Recognition of a PepSY domain by an antibody Fv

The surface covered by the antibody, on a PepSY domain-containing protein from Pseudomonadota, consisted of beta strands, an adjoining loop and one side of a helix. It mixed basic and acidic side chains with aliphatic and aromatic ones.

The target sequence was: MKPILASLTLAFLAAAATQPAHADRMRCAPVPAGQWMAIEKVIAKAEALGYTVRETKKDDGCWKVKGFDRNGAKVSIYLDPASGEIVR

The starting heavy and light variable domains were: VH: QVQLVQSGAEVKKPGASVKVSCKAFGYTFIYNDIHWVRQAPGQGLEWVGWILPGSGGANYAQKFQGRVTMTRDTSISTAYMELSRLRSDDTAVYYCARNEDDDWWLPIWGQGTMVTVSS VL: DIQMTQSPSSVSASVGDRVTIACRASESISKDLNWYQQRPGKAPQLLIYAASFLQSGVPSRFSGSGSGTDFTLTINSLQPEDFATYYCQQDYTSHDTFGGGTKLEIK

Backbone model:
């Protein structure tokens, strides 16, 4: 009797395991401290996009901006520390 | 360890201005907003506005628009609220308050500054 | 701005009593409702955040409930230190609003 049933289940598990386990631990690629955009500039970029900013801090390798969107709804957004572009 | 320490009591005449200070200790001052809330004698709490020290940007309650200015000096971790064209009904204790990281609510309050406006 | 209405404006109660304080928002604020206690001559202190979560160090006799427009603060088995004024506050929008307060007095 062939153990092919066990091989088929391994193939399904391998396909399900293609998602990277580390994606949720760091949102932003590492950036040396001297290359981080200044907080005033990152707040200005968020405001230019229509956000009302209430808190900005370093989190998960990013600038995390917390506040309200242009519709007045609560949001948290992550900005790349070097470019200031929104991540995820 | 996180605390907010406010300036002392003020006595002002109608038509003057007052500037209340709020010095922050124990955290990175530029990250979190600072709210200002006042309370007239025997009355409830009234939100005045907030300032984000990282940018100096501020947001004011409509009632105070045009009379209040919120500023900060990041070199001494101090926020300010200035109220102009004072009236007797501006007599109140003025509090500063802040969130903790990732919070929307205000667990941390200064001790309050009494401002008395009288002829 | 969202208006917050508290009721009653005052209540007299005895040590050991159960007290319920209501707060109503002029429009839905989801669960973005906080409760503060203010003792005479003191700054307000946060009790309850996000409608129902106790701030660290707050006794379990305090509880909060509600969502949308109607919220309650309940104090089970009143203690002498609970005689104070209680405020609700919404943080749903960028313009916070406080309720008018409920003064809890000893009977």
């Amino acid at each position: 009797m062939k153990p092919i049933l066990a091989s088929l289940t391994l193939a399904f598990l391998a396909a399900a395991a293609t998602q990277p386990a580390h994606a949720d631990r760091m949102r932003c690629a590492p950036v040396p401290a001297g290359q981080w955009m200044a907080i005033e500039k990152v707040i200005a970029k968020a405001e230019a996009l229509g956000y009302t900013v209430r808190e900005t801090k370093k989190d998960d390798g990013c600038w995390k901006v917390k506040g309200f969107d242009r519709n007045g709804a609560k949001v948290s957004i992550y900005l790349d520390p070097a470019s200031g572009e929104i991540v995820r | 360890q996180v605390q907010l320490v406010q300036s002392g009591a003020e006595v002002k005449k109608p038509g003057a201005s007052v500037k209340v200070s709020c010095k922050a200790f124990g955290y990175t001052f530029i990250y979190n907003d600072i709210h200002w809330v006042r309370q007239a004698p025997g009355q409830g709490l009234e939100w005045v506005g907030w300032i984000l020290p990282g940018s100096g940007g501020a947001n004011y309650a409509q009632k105070f628009q045009g009379r209040v200015t919120m500023t900060r000096d990041t070199s001494i971790s101090t926020a300010y609220m200035e109220l102009s064209r004072l009236r007797s009904d501006d007599t109140a204790v003025y509090y500063c308050a802040r969130n903790e990281d990732d919070d929307w609510w205000l667990p941390i309050w200064g001790q309050g500054t009494m401002v008395t406006v009288s002829s | 701005d969202i208006q917050m209405t508290q009721s009653p404006s005052s209540v007299s109660a005895s040590v050991g009593d159960r007290v319920t304080i209501a707060c109503r928002a002029s429009e839905s604020i989801s669960k973005d409702l906080n409760w503060y206690q203010q003792r005479p001559g003191k700054a307000p202190q946060l009790l309850i955040y996000a409608a129902s979560f106790l701030q660290s160090g707050v006794p379990s006799r305090f509880s909060g409930s509600g969502s949308g427009t109607d919220f309650t603060l309940t104090i089970n088995s009143l203690q002498p230190e609970d005689f104070a004024t209680y405020y609700c506050q919404q943080d749903y929008t960028s313009h916070d609003t406080f309720g008018g307060g409920t003064k809890l007095e000893i009977k």

All structures and binding outcomes described here were computed, not measured. Residues were numbered sequentially along each chain. Each trial made changes to the parent sequence, meaning the best design up to that point.

In trial 1, heavy Y31R + light D32F ranked far worse than the starting design. Heavy Y31, in CDR-H1, had rested against target I39, T56, K57 and W63, while light D32, in CDR-L1, had formed a salt bridge with target K74. The variant could not be placed reliably. Arginine near a lysine and the loss of a charge pair were both plausible causes.

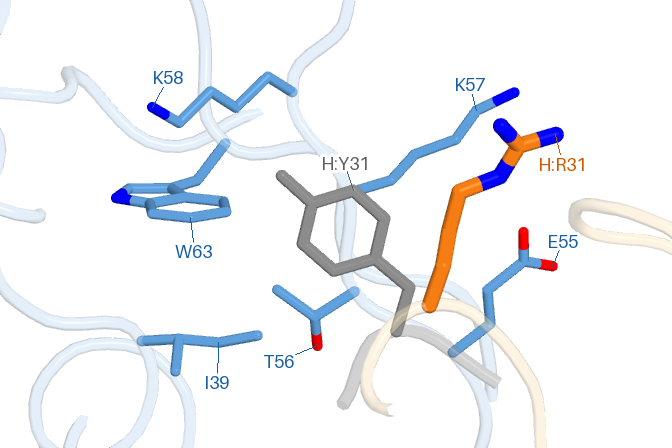
Heavy Y31R is laid onto the parent pose near target I39, T56, K57 and W63, with the old side chain gray, the new one orange and target residues blue. These views use one predicted model apiece and draw its polar contacts as dashes; the text goes by what most predictions agree on, which may be fewer bonds.

Trial 2, heavy Y31I + light D32S, was predicted to bind much more weakly and gave no dependable pose. Isoleucine lacked the broad face of tyrosine, and serine offered no charge to target K74, but their effects could not be separated. The parent sequence stayed.

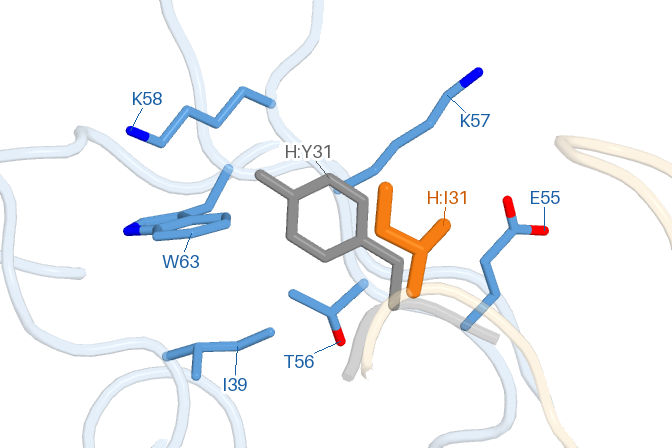
Heavy Y31I is laid onto the parent pose beside target I39, T56, K57 and W63.

In trial 3, heavy D33E ranked better and became the parent sequence. The longer acid in CDR-H1 kept the backbone hydrogen bond, packing and salt bridge with target R54, although it approached the like charge of target E55. Light D96 gained a salt bridge to that arginine, while backbone hydrogen bonds from heavy D102 to target K66 and heavy W104 to target R54 disappeared. Fuller pairing of the arginine's charge may have outweighed these costs.

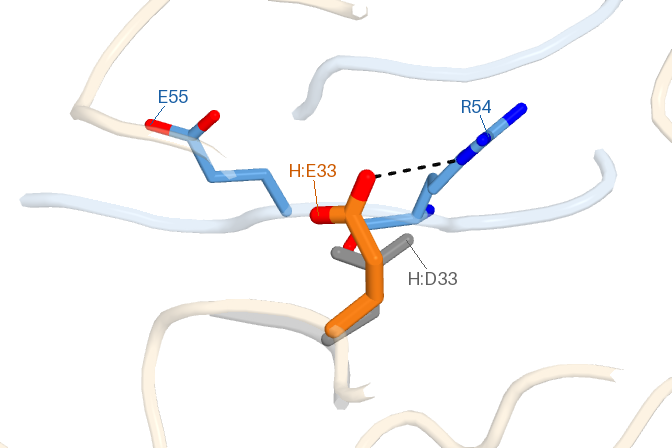
Heavy D33E is shown with target R54 and E55.

Trial 4, heavy G57R + heavy D102W, was favored by the calculation, and both changes were carried forward. In CDR-H2, arginine formed a salt bridge with target E47 on the helix, where glycine had made no lasting contact. In CDR-H3, the aspartate had paired with target K57 and K64 but lain close to the acidic E55. Tryptophan instead spread over target E55, T56, K57, K64, V65 and K66 and hydrogen-bonded to S76. Heavy N32 also gained contact with target E55, and heavy Y31 left target K57. The long carbon stems of lysines can support an aromatic ring, which may have contributed, though neither change was tested alone.

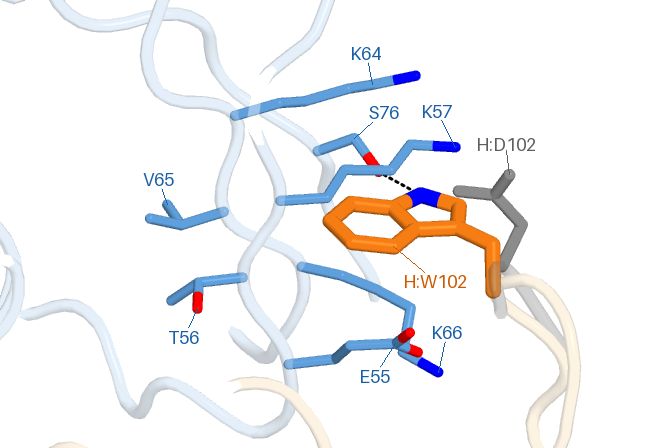
Heavy D102W is shown among target E55, T56, K57, K64, V65, K66 and S76.

In trial 5, heavy Y31F + light D96F was expected to hurt binding greatly and was dropped. The heavy change removed only a hydroxyl from the ring lying against target I39, T56 and W63. The light change, in CDR-L3, removed an acid paired with target R54. No trustworthy pose emerged, and either loss could have been responsible.

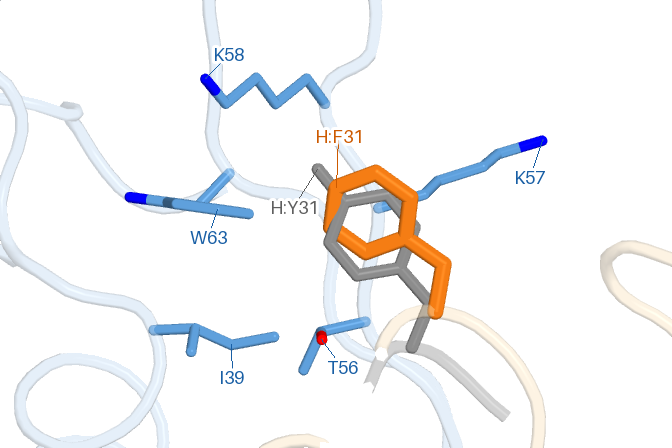
Heavy Y31F appears beside target I39, T56, K57 and W63.

Trial 6, heavy Y31D + heavy W102D, ranked far worse than the parent sequence. Small acids replaced the rings that had covered target I39 and W63 and the neighboring strand surface, and the binding geometry became uncertain. Lost packing was a likely cause, despite the target lysines nearby.

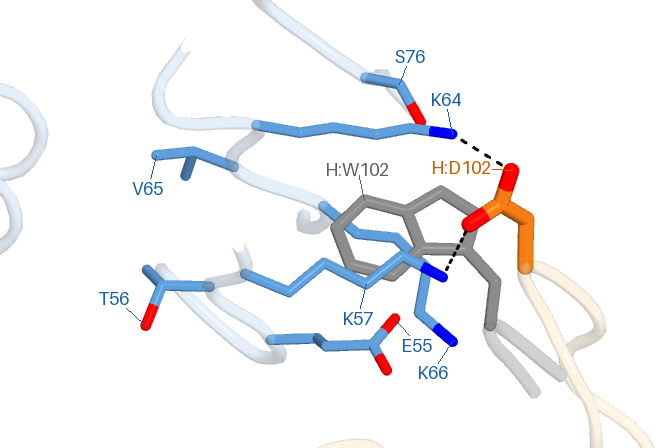
Heavy W102D appears with target E55, K57, K64, K66 and S76.

In trial 7, heavy I30Y + heavy Y31V was strongly disfavored by the calculation. Both new CDR-H1 residues touched target I39, and valine kept the backbone hydrogen bond with target T56, but it no longer packed against T56 or W63. Hydrogen bonds from heavy N32 to target E55 and heavy W102 to target S76 also vanished. A tyrosine one position earlier apparently could not stand in for heavy Y31.

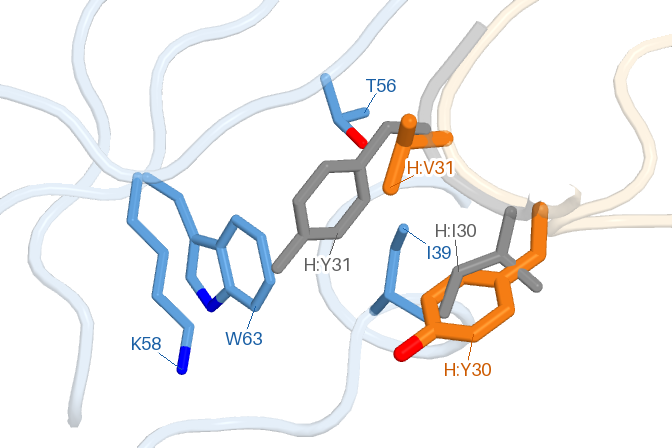
Heavy I30Y + heavy Y31V is shown against target I39, T56, K58 and W63.

Trial 8, heavy E33N + heavy R57N, ranked about level with the parent sequence, which was retained. Heavy N33 kept its backbone hydrogen bond and packing with target R54, and heavy N57 hydrogen-bonded to target E47. The salt bridges at both positions were lost, as were the contacts of light D96 with target R54, heavy W50 with target V53 and heavy W102 with target S76. Heavy W104 regained its backbone bond to target R54. Neutral polar contacts seemed able to substitute for charge pairs here.

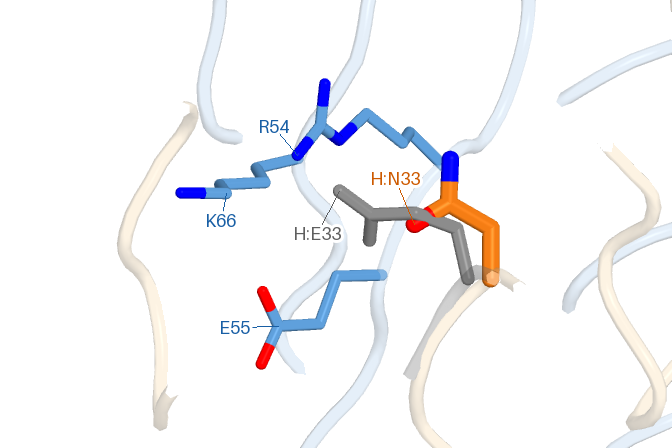
Heavy E33N is drawn with target R54, E55 and K66.

In trial 9, heavy D103Q + light T93V was predicted to bind more weakly and was set aside. The CDR-H3 glutamine preserved a backbone hydrogen bond to target K66, and the CDR-L3 valine, like threonine, only grazed target R54 and F68. Heavy W50, heavy W102 and light D96 lost the same contacts as in trial 8, where the ranking had held, so the contacts did not readily explain this result.

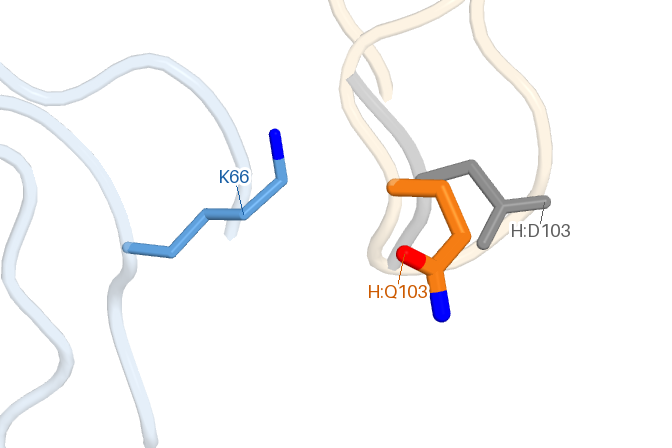
Heavy D103Q is drawn next to target K66.

Trial 10, heavy Y31F + heavy R57E, ranked far worse and yielded no reliable pose. Glutamate put a negative charge where arginine had paired with target E47, so repulsion was plausible, particularly as neutral asparagine had been tolerated in trial 8. The cost of removing the tyrosine hydroxyl again remained unresolved.

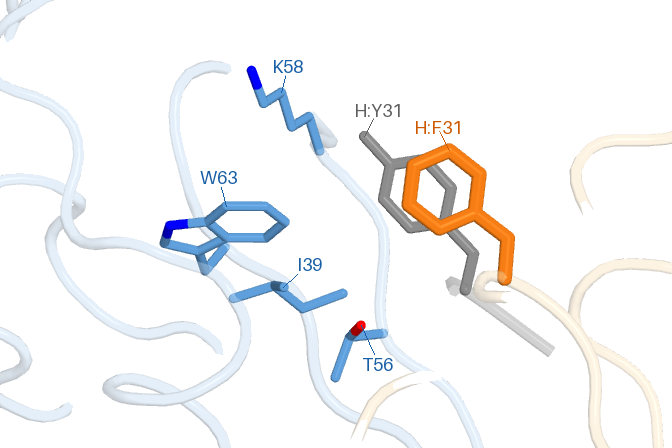
Heavy Y31F is shown near target I39, T56, K58 and W63.

In trial 11, heavy Y31S was predicted to bind far more weakly, and the complex could not be modelled with confidence. This single change isolated the position. Serine could in principle make the same backbone hydrogen bond with target T56, so the loss pointed to the tyrosine side chain, which had spanned target I39 on the helix and T56 and W63 on the strands.

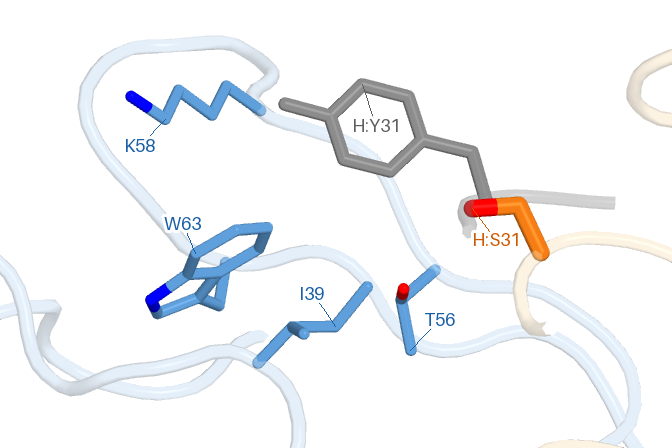
Heavy Y31S appears with target I39, T56, K58 and W63.

Trial 12, heavy N99L + light D91S, was heavily disfavored by the calculation. Heavy N99, in CDR-H3, had hydrogen-bonded to target E55, and light D91, in CDR-L3, had held target K74 through a salt bridge and a backbone hydrogen bond. Leucine lacked the polar group and serine the charge. With no credible pose, the effect could not be assigned to either.

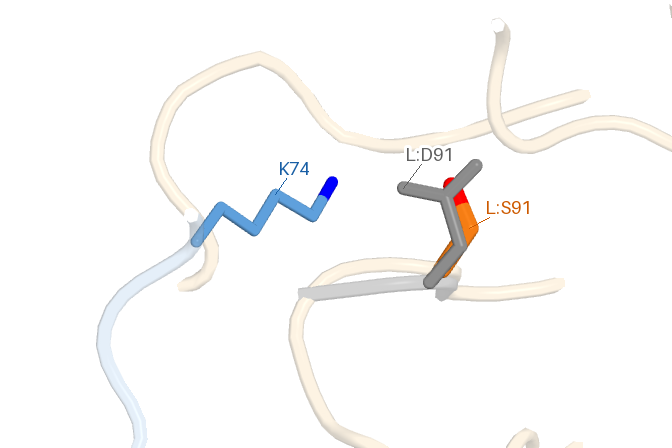
Light D91S is shown beside target K74.

In trial 13, heavy L52F ranked worse, leaving the parent sequence in place. The CDR-H2 leucine had fitted against target I43, V53 and R54. Phenylalanine kept these contacts and reached target E55, and heavy R57 settled against target E47. However, heavy W50 lost its packing with target V53, and heavy S55 with target I43, suggesting that the larger ring displaced its neighbors.

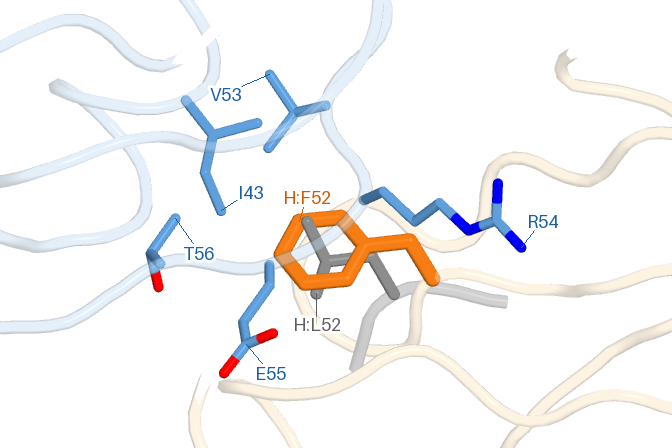
Heavy L52F is drawn among target I43, V53, R54 and E55.

Trial 14, heavy N32I + heavy D103T, was predicted to bind more tightly and became the parent sequence. In CDR-H1, isoleucine kept the packing against target E55 without asparagine's hydrogen bond, while in CDR-H3 threonine kept the backbone bond to target K66. Light S94 gained a backbone hydrogen bond to target R54, which lost its salt bridge with heavy E33 and its hydrogen bond with heavy H35. The bond from heavy W102 to target S76 also disappeared. The contacts alone did not account for the gain, and neither change could be credited separately.

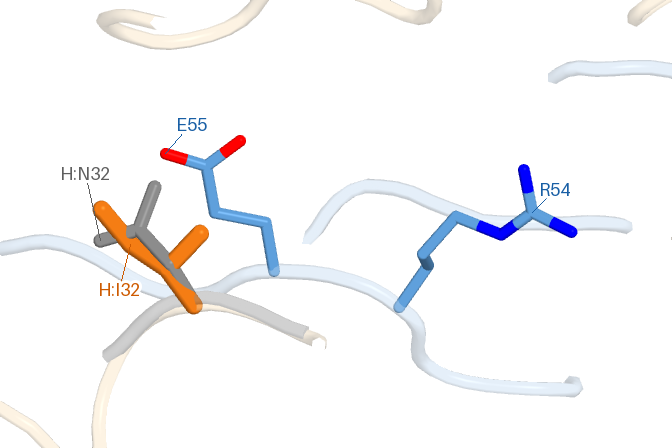
Heavy N32I appears beside target R54 and E55.

In trial 15, heavy Y31R + heavy I32Y ranked far worse and was not kept. Arginine replaced the ring lying against target I39, T56 and W63, and tyrosine added bulk at the position touching target E55. No dependable pose resulted, so lost packing and crowding remained inferences.

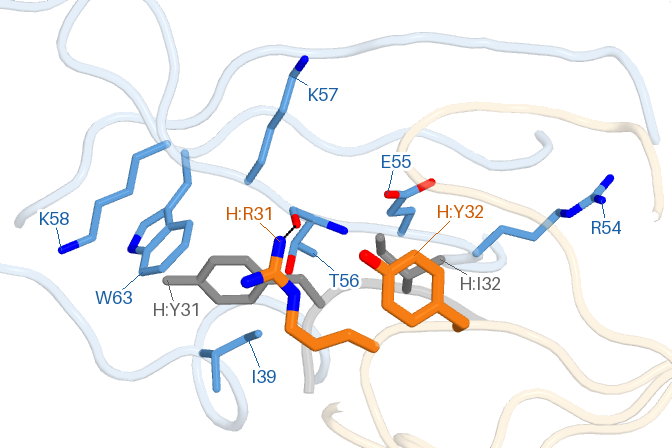
Heavy Y31R + heavy I32Y is shown with target I39, R54, E55, T56 and W63.

The best design came from trial 14 and carried heavy N32I + D33E + G57R + D102W + D103T, with the light chain unchanged. It ranked far better than the start, and its interface was predicted with confidence.

Its sequence was: VH: QVQLVQSGAEVKKPGASVKVSCKAFGYTFIYIEIHWVRQAPGQGLEWVGWILPGSGRANYAQKFQGRVTMTRDTSISTAYMELSRLRSDDTAVYYCARNEDWTWWLPIWGQGTMVTVSS VL: DIQMTQSPSSVSASVGDRVTIACRASESISKDLNWYQQRPGKAPQLLIYAASFLQSGVPSRFSGSGSGTDFTLTINSLQPEDFATYYCQQDYTSHDTFGGGTKLEIK

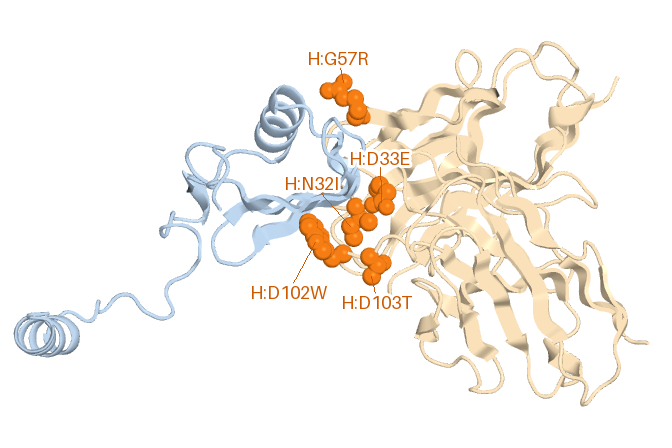
The whole final complex is shown with the target pale blue, the binder pale orange and the side chains that differ from the start as orange spheres.

Overall, the predictions favored aromatic packing across the target strands, supported by polar partners for the charged residues. The clearest preference was for tyrosine at heavy 31, against target I39, T56 and W63. Every variant that replaced it ranked far worse, although only serine was tested alone. The favored interface also had tryptophan at heavy 102, the untested heavy W50 and W104 around target R54, leucine at heavy 52, and isoleucine at heavy 32 together with threonine at heavy 103.

Among polar positions, glutamate was preferred to aspartate at heavy 33 and arginine at heavy 57 complemented target E47, though asparagines at both were tolerated. Heavy N99 met target E55, light D32 and D91 met target K74, and light D96 met target R54. Paired changes that removed these partners were disfavored. The predictions also argued against a bulkier ring at heavy 52 and, less directly, against acids at heavy 57 and 102.